# Substitutions in a minibinder against UPF0437 protein AZC_3451

Target, AZC_3451 from Azorhizobium caulinodans: MSDIETLKAEIKKLSAKSVNAKMNLHDLSEDLPTNWQSILEVAQETYNTFKTLEDARKKLKELEAGAAA

Starting minibinder, 92 residues: SESYLSEAELKELLLEFIEIVVKGGDSEYIDRILSKLTVAELKVLGDLLKKEIVALVERGEDEYYDKYMRLREQIWAAYRKKLKLDAAAAQQ

This is the structural model for those sequences.
């Protein structure tokens, strides 16, 4: 499997993880004031997940641009 | 009358709802059933759908993503409504 195909597979997994994180953040807001103690943890996980996904997409774009050149 | 459904029974109900939304079926039927569920049952149903949405995205089967997300909003609307009714009853 090429580096590009490997990264595409990883991005698919990261995309699912980020959708899950988004839904967890939403669900926490629906549960408030129950589970308010989790706010910072849930927000941090959401931030980390979306940053990892964004970084992976940027890397893929760079690899694809290099391959086309 | 309402009854307590097991997690397995709620999963079967969810799969029925998913089939309905995928086929463009009767949203009002889903709302009628949701209105009979408890807060706890609605929460379990929402958590189960969240897992189904993650699996859908992992498989790359994004065709029905918007329909699953709309079903999710239907469940949360029923959850919010039931929470208000329970809070009002507890206040009396």

The site is a helical stretch of the target from K12 to D31. Its S15, A16, V19 and M23 offer a small-residue and hydrophobic surface flanked by K22, while D27, E30 and D31 form an acidic patch. Binder helices 3 and 4 lie against this stretch. Binder I53, V54, V57, E58 and Y65 cover the less charged portion, K50 and R72 reach both target M23 and D27, and binder K43, W76, Y79 and R80 meet the acidic patch.

All structures and outcomes described here are computed predictions, and none has been measured experimentally. Each mutant is compared with its parent, the best design up to that point.

## 1. V to W at position 57

For this mutant, we would expect binding on par with the parent's. V57, on binder helix 3, touches target A16. Tryptophan extends over target S15 and V19 as well and hydrogen-bonds to S15. The position apparently has room for a large ring but gains nothing from it, and valine stays.

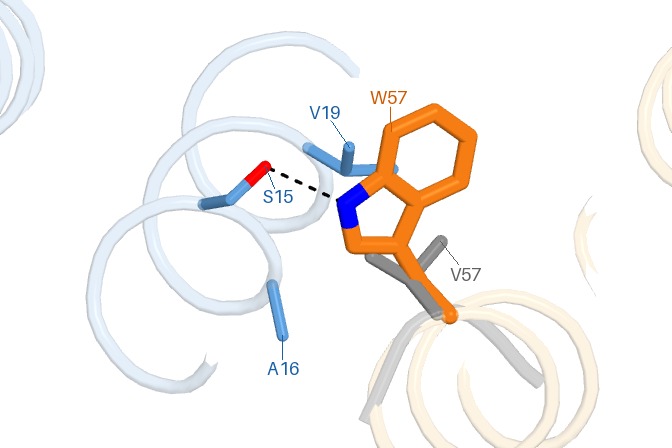
V to W at position 57 beside target S15, A16 and V19, with the old side chain in gray, the new one in orange and target residues in blue. The close-ups each come from a single predicted structure, whose polar contacts are dashed; the text follows the consensus of the predictions, so the two can differ.

## 2. V to S at position 57

The serine mutant has a lower predicted affinity than the parent and is dropped. Serine still touches target A16, but elsewhere binder W76 loses its hydrogen bond to target D27. Since tryptophan is tolerated here, serine may simply offer too little nonpolar surface.

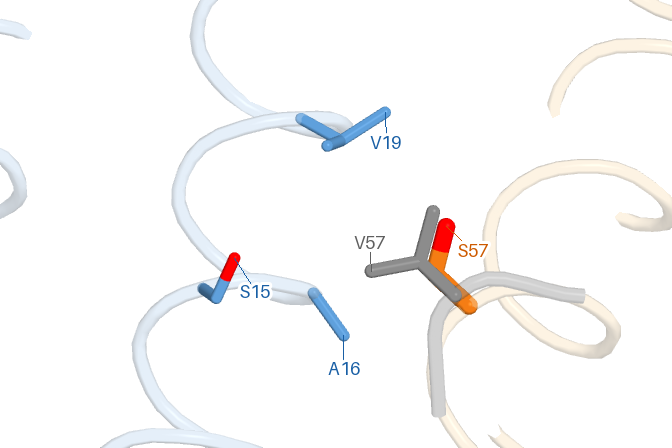
V to S at position 57, with target S15, A16 and V19.

## 3. W to Y at position 76

With tyrosine in place, the modelled binder probably underperforms the parent, which is retained. W76, on binder helix 4, lies against target H26, D27 and E30 and hydrogen-bonds to D27. The smaller ring keeps that bond but no longer rests against D27, which could account for a loss.

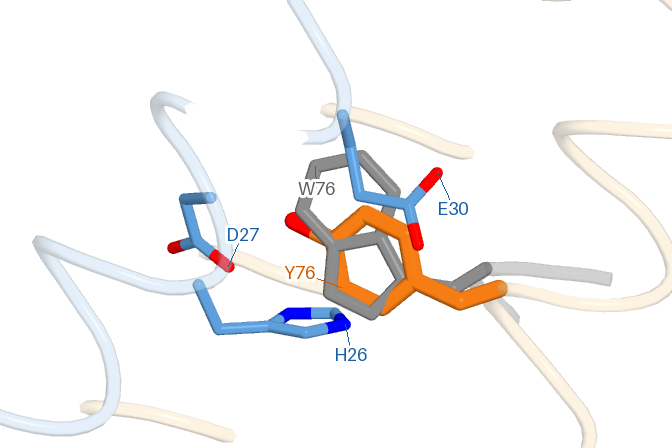
W to Y at position 76, with target H26, D27 and E30.

## 4. E to P at position 2 and W to Y at position 76

For this double mutant, we would expect binding similar to the parent's. Binder position 2 lies in a loop and makes no lasting target contact as either residue. Binder Y76 again hydrogen-bonds to target D27, this time lying against D27 and E30 but not H26. Comparison with mutant 3 hints that proline offsets a cost of tyrosine, though the contacts do not show how. Neither substitution is kept.

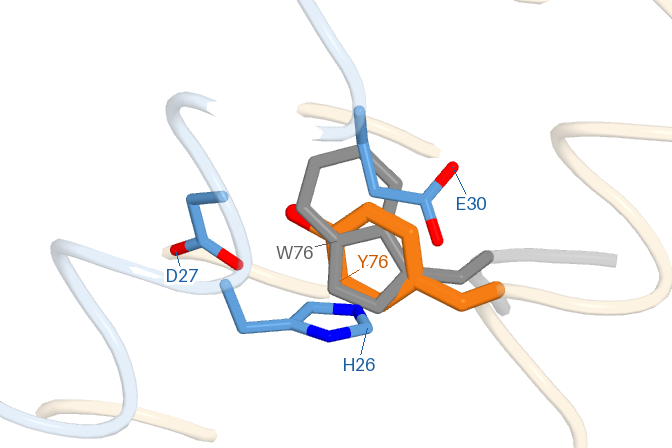
W to Y at position 76 in the double mutant, with target H26, D27 and E30.

## 5. R to K at position 72 and E to V at position 73

Predicted affinity for this pair is lower than the parent's, and both substitutions are dropped. R72, on binder helix 4, rests on target M23, hydrogen-bonds to its backbone and forms a salt bridge with target D27. Lysine preserves all but the backbone bond, while binder position 73 has no steady contact before or after. Nearby, binder W76 shifts its hydrogen bond from target D27 to E30, and binder M69 reaches target M23. The cause could be lysine's more limited hydrogen bonding, valine's poor helix propensity, or both.

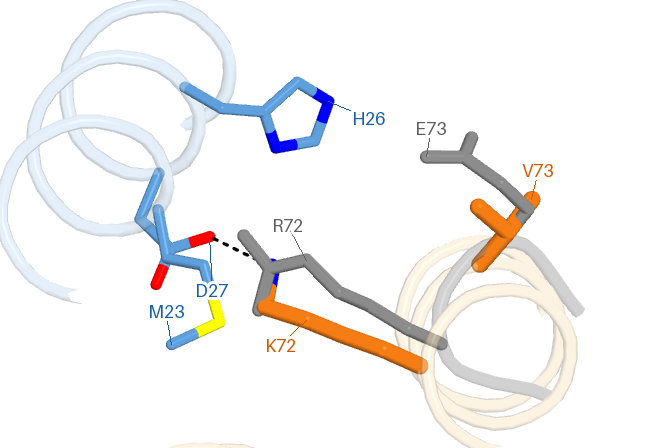
R to K at position 72 and E to V at position 73, with target M23, H26 and D27.

## 6. S to M at position 3 and R to K at position 59

With both substitutions in place, the binder is predicted to outbind the parent, and this mutant becomes the new parent. Binder position 3, in a loop, has no persistent target contact either way. On helix 3, binder R59 has none either, and K59 only grazes target K12. These contacts do not explain the gain, and neither substitution can be credited alone.

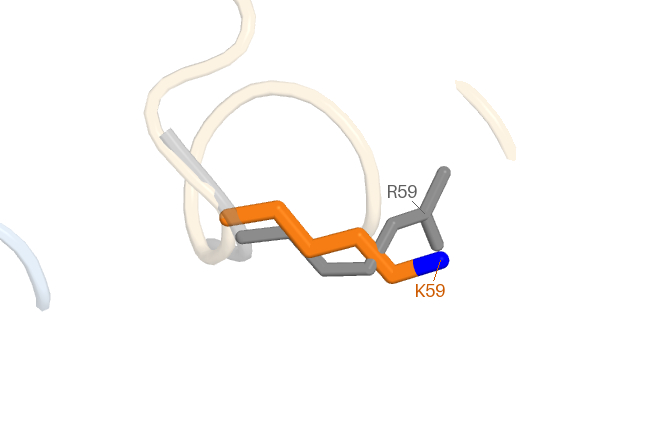
R to K at position 59, with no target residue close enough to be drawn.

## 7. R to V at position 72

For the valine mutant, we would expect far weaker binding than the parent's, so arginine stays. Binder R72 engages both M23 and D27 of the target, whereas the mutant cannot be placed reliably on the target at all. A short, uncharged side chain presumably lacks the reach and charge needed at the edge of the acidic patch.

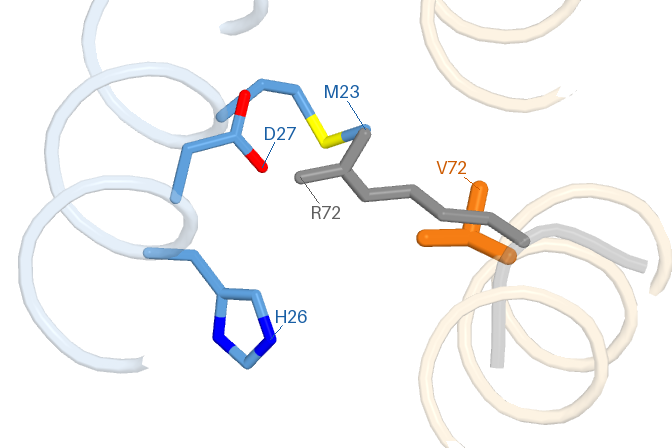
R to V at position 72, with target M23, H26 and D27.

## 8. V to T at position 57 and Y to E at position 65

This mutant's computed affinity is similar to the parent's, and it is not carried forward. Threonine, close to valine in shape, preserves the contacts that V57 makes in this parent with target S15, A16 and V19. On helix 4, binder Y65 touches target V19 and hydrogen-bonds to target K22, and glutamate replaces these contacts with a salt bridge to K22. Binder I53 picks up target V19, perhaps compensating. Binder R72 loses its bond to the target M23 backbone, suggesting that this bond is dispensable.

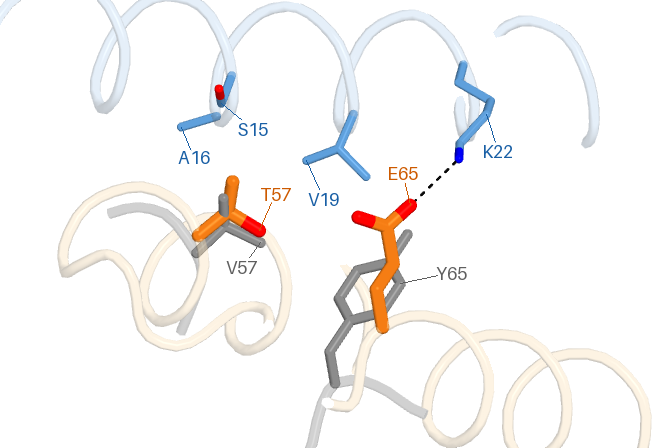
V to T at position 57 and Y to E at position 65, with target S15, A16, V19 and K22.

## 9. W to N at position 76

With asparagine in place, the modelled binder appears to match the parent, which is retained. The small amide only brushes target H26, D27 and E30, giving up the ring's close fit and its hydrogen bond. Meanwhile, binder R80 gains a hydrogen bond to the target E30 backbone and a salt bridge with D31, and binder D47 no longer sits near the like-charged target D27. These adjustments may offset the missing ring.

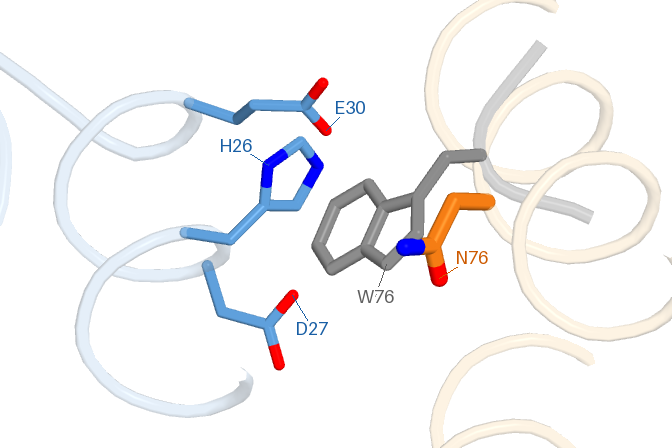
W to N at position 76, with target H26, D27 and E30.

## 10. Y to G at position 65

For the glycine mutant, we would expect weaker binding than the parent's, and tyrosine stays. Position 65 loses its contacts with target V19 and K22. Binder V57 also releases target S15, and binder W76 releases target H26. Unlike the glutamate of mutant 8, glycine offers K22 no partner, and its flexibility may also loosen helix 4.

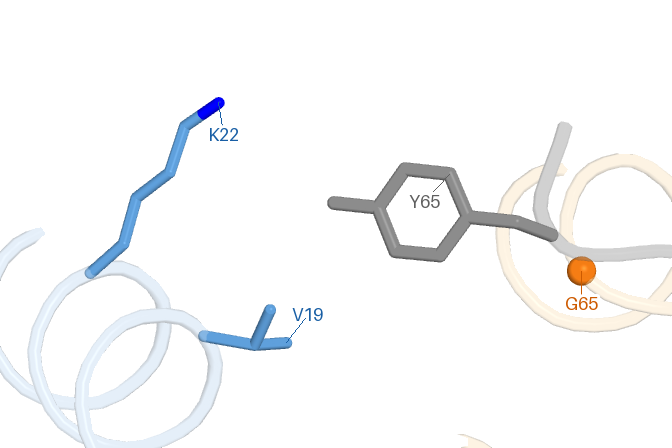
Y to G at position 65, with target V19 and K22.

## 11. L to K at position 83

Predicted affinity with lysine is slightly higher than the parent's, and the substitution is carried forward. L83, on binder helix 4, makes no steady target contact, whereas lysine forms a salt bridge with target D31. Binder R72 also gains a hydrogen bond to target H26. Added positive charge beside the acidic patch plausibly supplies the small benefit.

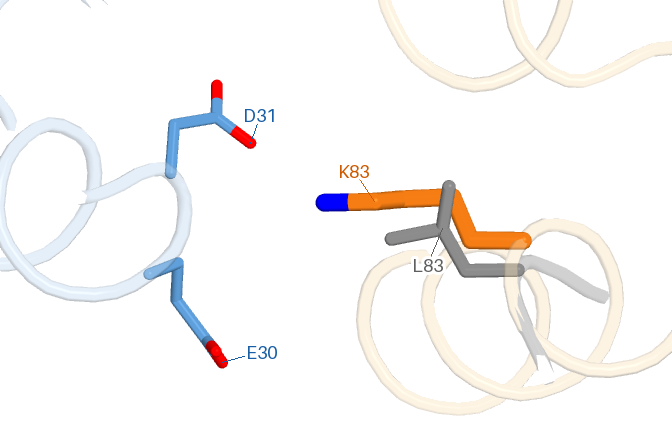
L to K at position 83, with target E30 and D31.

## 12. Y to H at position 79

With histidine in place, the binder is predicted to match the parent, so tyrosine remains. Y79, on binder helix 4, touches and hydrogen-bonds to target D31. The shorter histidine holds no lasting contact, and the salt bridge from binder K83 to D31 also disappears. Contacts at this end of the site seem to contribute only modestly.

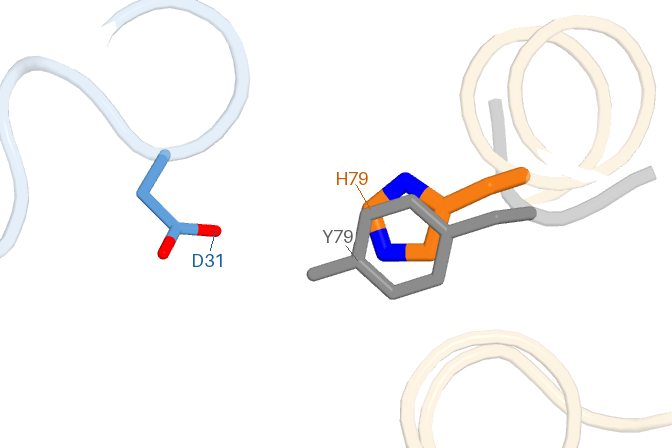
Y to H at position 79, with target D31.

## 13. V to T at position 57 and Y to V at position 79

For this pair, we would expect binding on par with the parent's, and neither substitution is kept. Threonine retains target S15 and A16 but loses V19. Binder positions 79 and 83 both lose target D31, which instead forms a salt bridge with binder K43. Binder Y65 gains contact with target V19, while binder R72 loses its hydrogen bonds to target H26 and the M23 backbone. Alternative partners for V19 and D31 may cushion the losses.

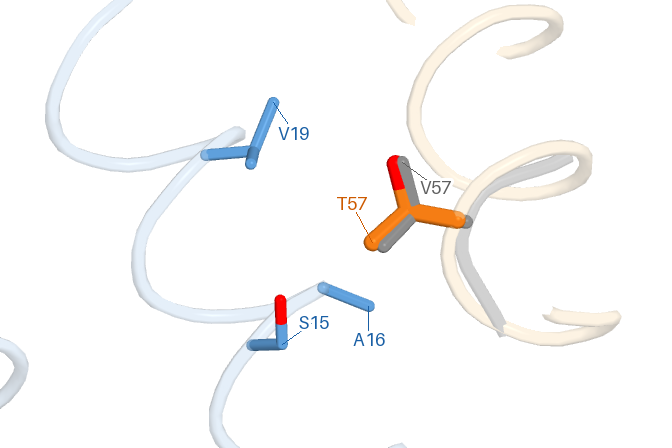
V to T at position 57, with target S15, A16 and V19.

## 14. G to A at position 46

The alanine mutant has a higher computed affinity than the parent and replaces it. Position 46, on binder helix 3, has no steady target contact as either residue, and binder R72 loses its hydrogen bond to target H26, so the contacts do not explain the gain. Alanine favors helices more than glycine does and may steady the one that presents binder K50, I53 and V57.

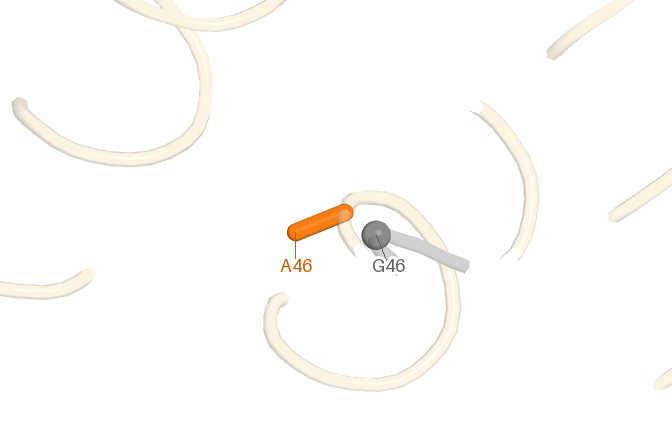
G to A at position 46, with no target residue close enough to be drawn.

## 15. R to K at position 80

With lysine in place, the modelled binder appears to underperform the parent, so arginine stays. At this helix 4 position, both residues lie against target E30 and form a salt bridge with it, leaving no obvious local explanation. Farther away, binder Y65 loses its hydrogen bond to target K22, which may matter, although binder V54 and Y79 gain contact with target A16 and D31, respectively.

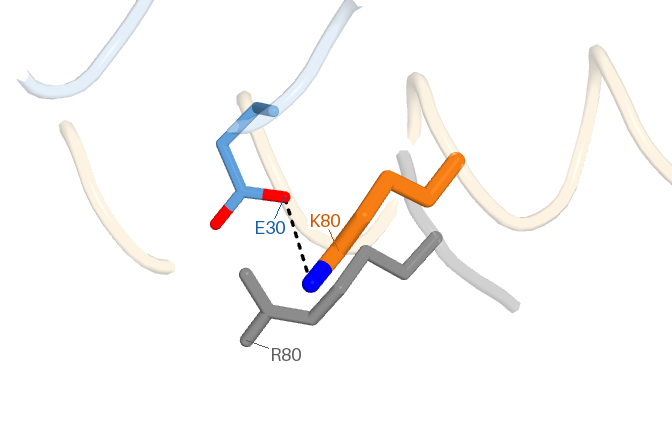
R to K at position 80, with target E30.

## Best design and target preferences

The best design is mutant 14, which is predicted to bind far better than the start and has a confidently modelled interface. It carries S to M at position 3, G to A at position 46, R to K at position 59 and L to K at position 83.

Final sequence: SEMYLSEAELKELLLEFIEIVVKGGDSEYIDRILSKLTVAELKVLADLLKKEIVALVEKGEDEYYDKYMRLREQIWAAYRKKKKLDAAAAQQ

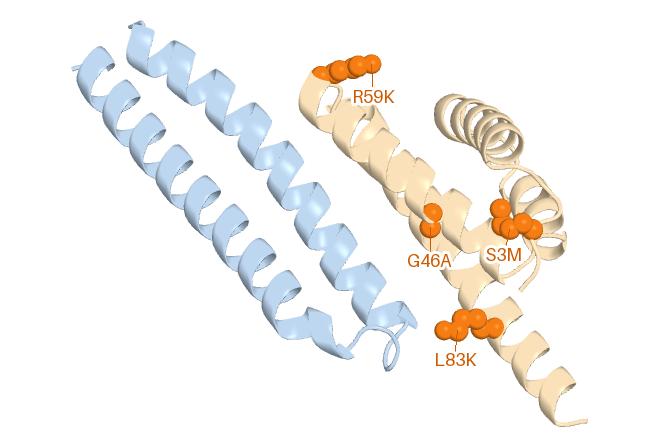
The final complex, with the target in pale blue, the binder in pale orange and side chains that differ from the start as orange spheres.

The predictions favor positive charge facing the target's acidic patch: above all arginine at binder position 72, spanning target M23 and D27, then arginine at 80 against target E30 and, for a slight gain, lysine at 83 against target D31. Binder K50, I53, V54 and E58 also line the interface but are not varied here.

Along the rest of the site, the models prefer a side chain at binder position 57 with at least the bulk of valine or threonine, and one at 65 that can pair with target K22. Positions 76 and 79 are more forgiving, although tyrosine alone at 76 is probably a loss. Beyond the direct contacts, the predictions favor alanine over glycine at 46, and binder M3 together with K59. They disfavor valine at 72 most strongly, and also serine at 57, glycine at 65, lysine at 80, and lysine at 72 combined with valine at 73.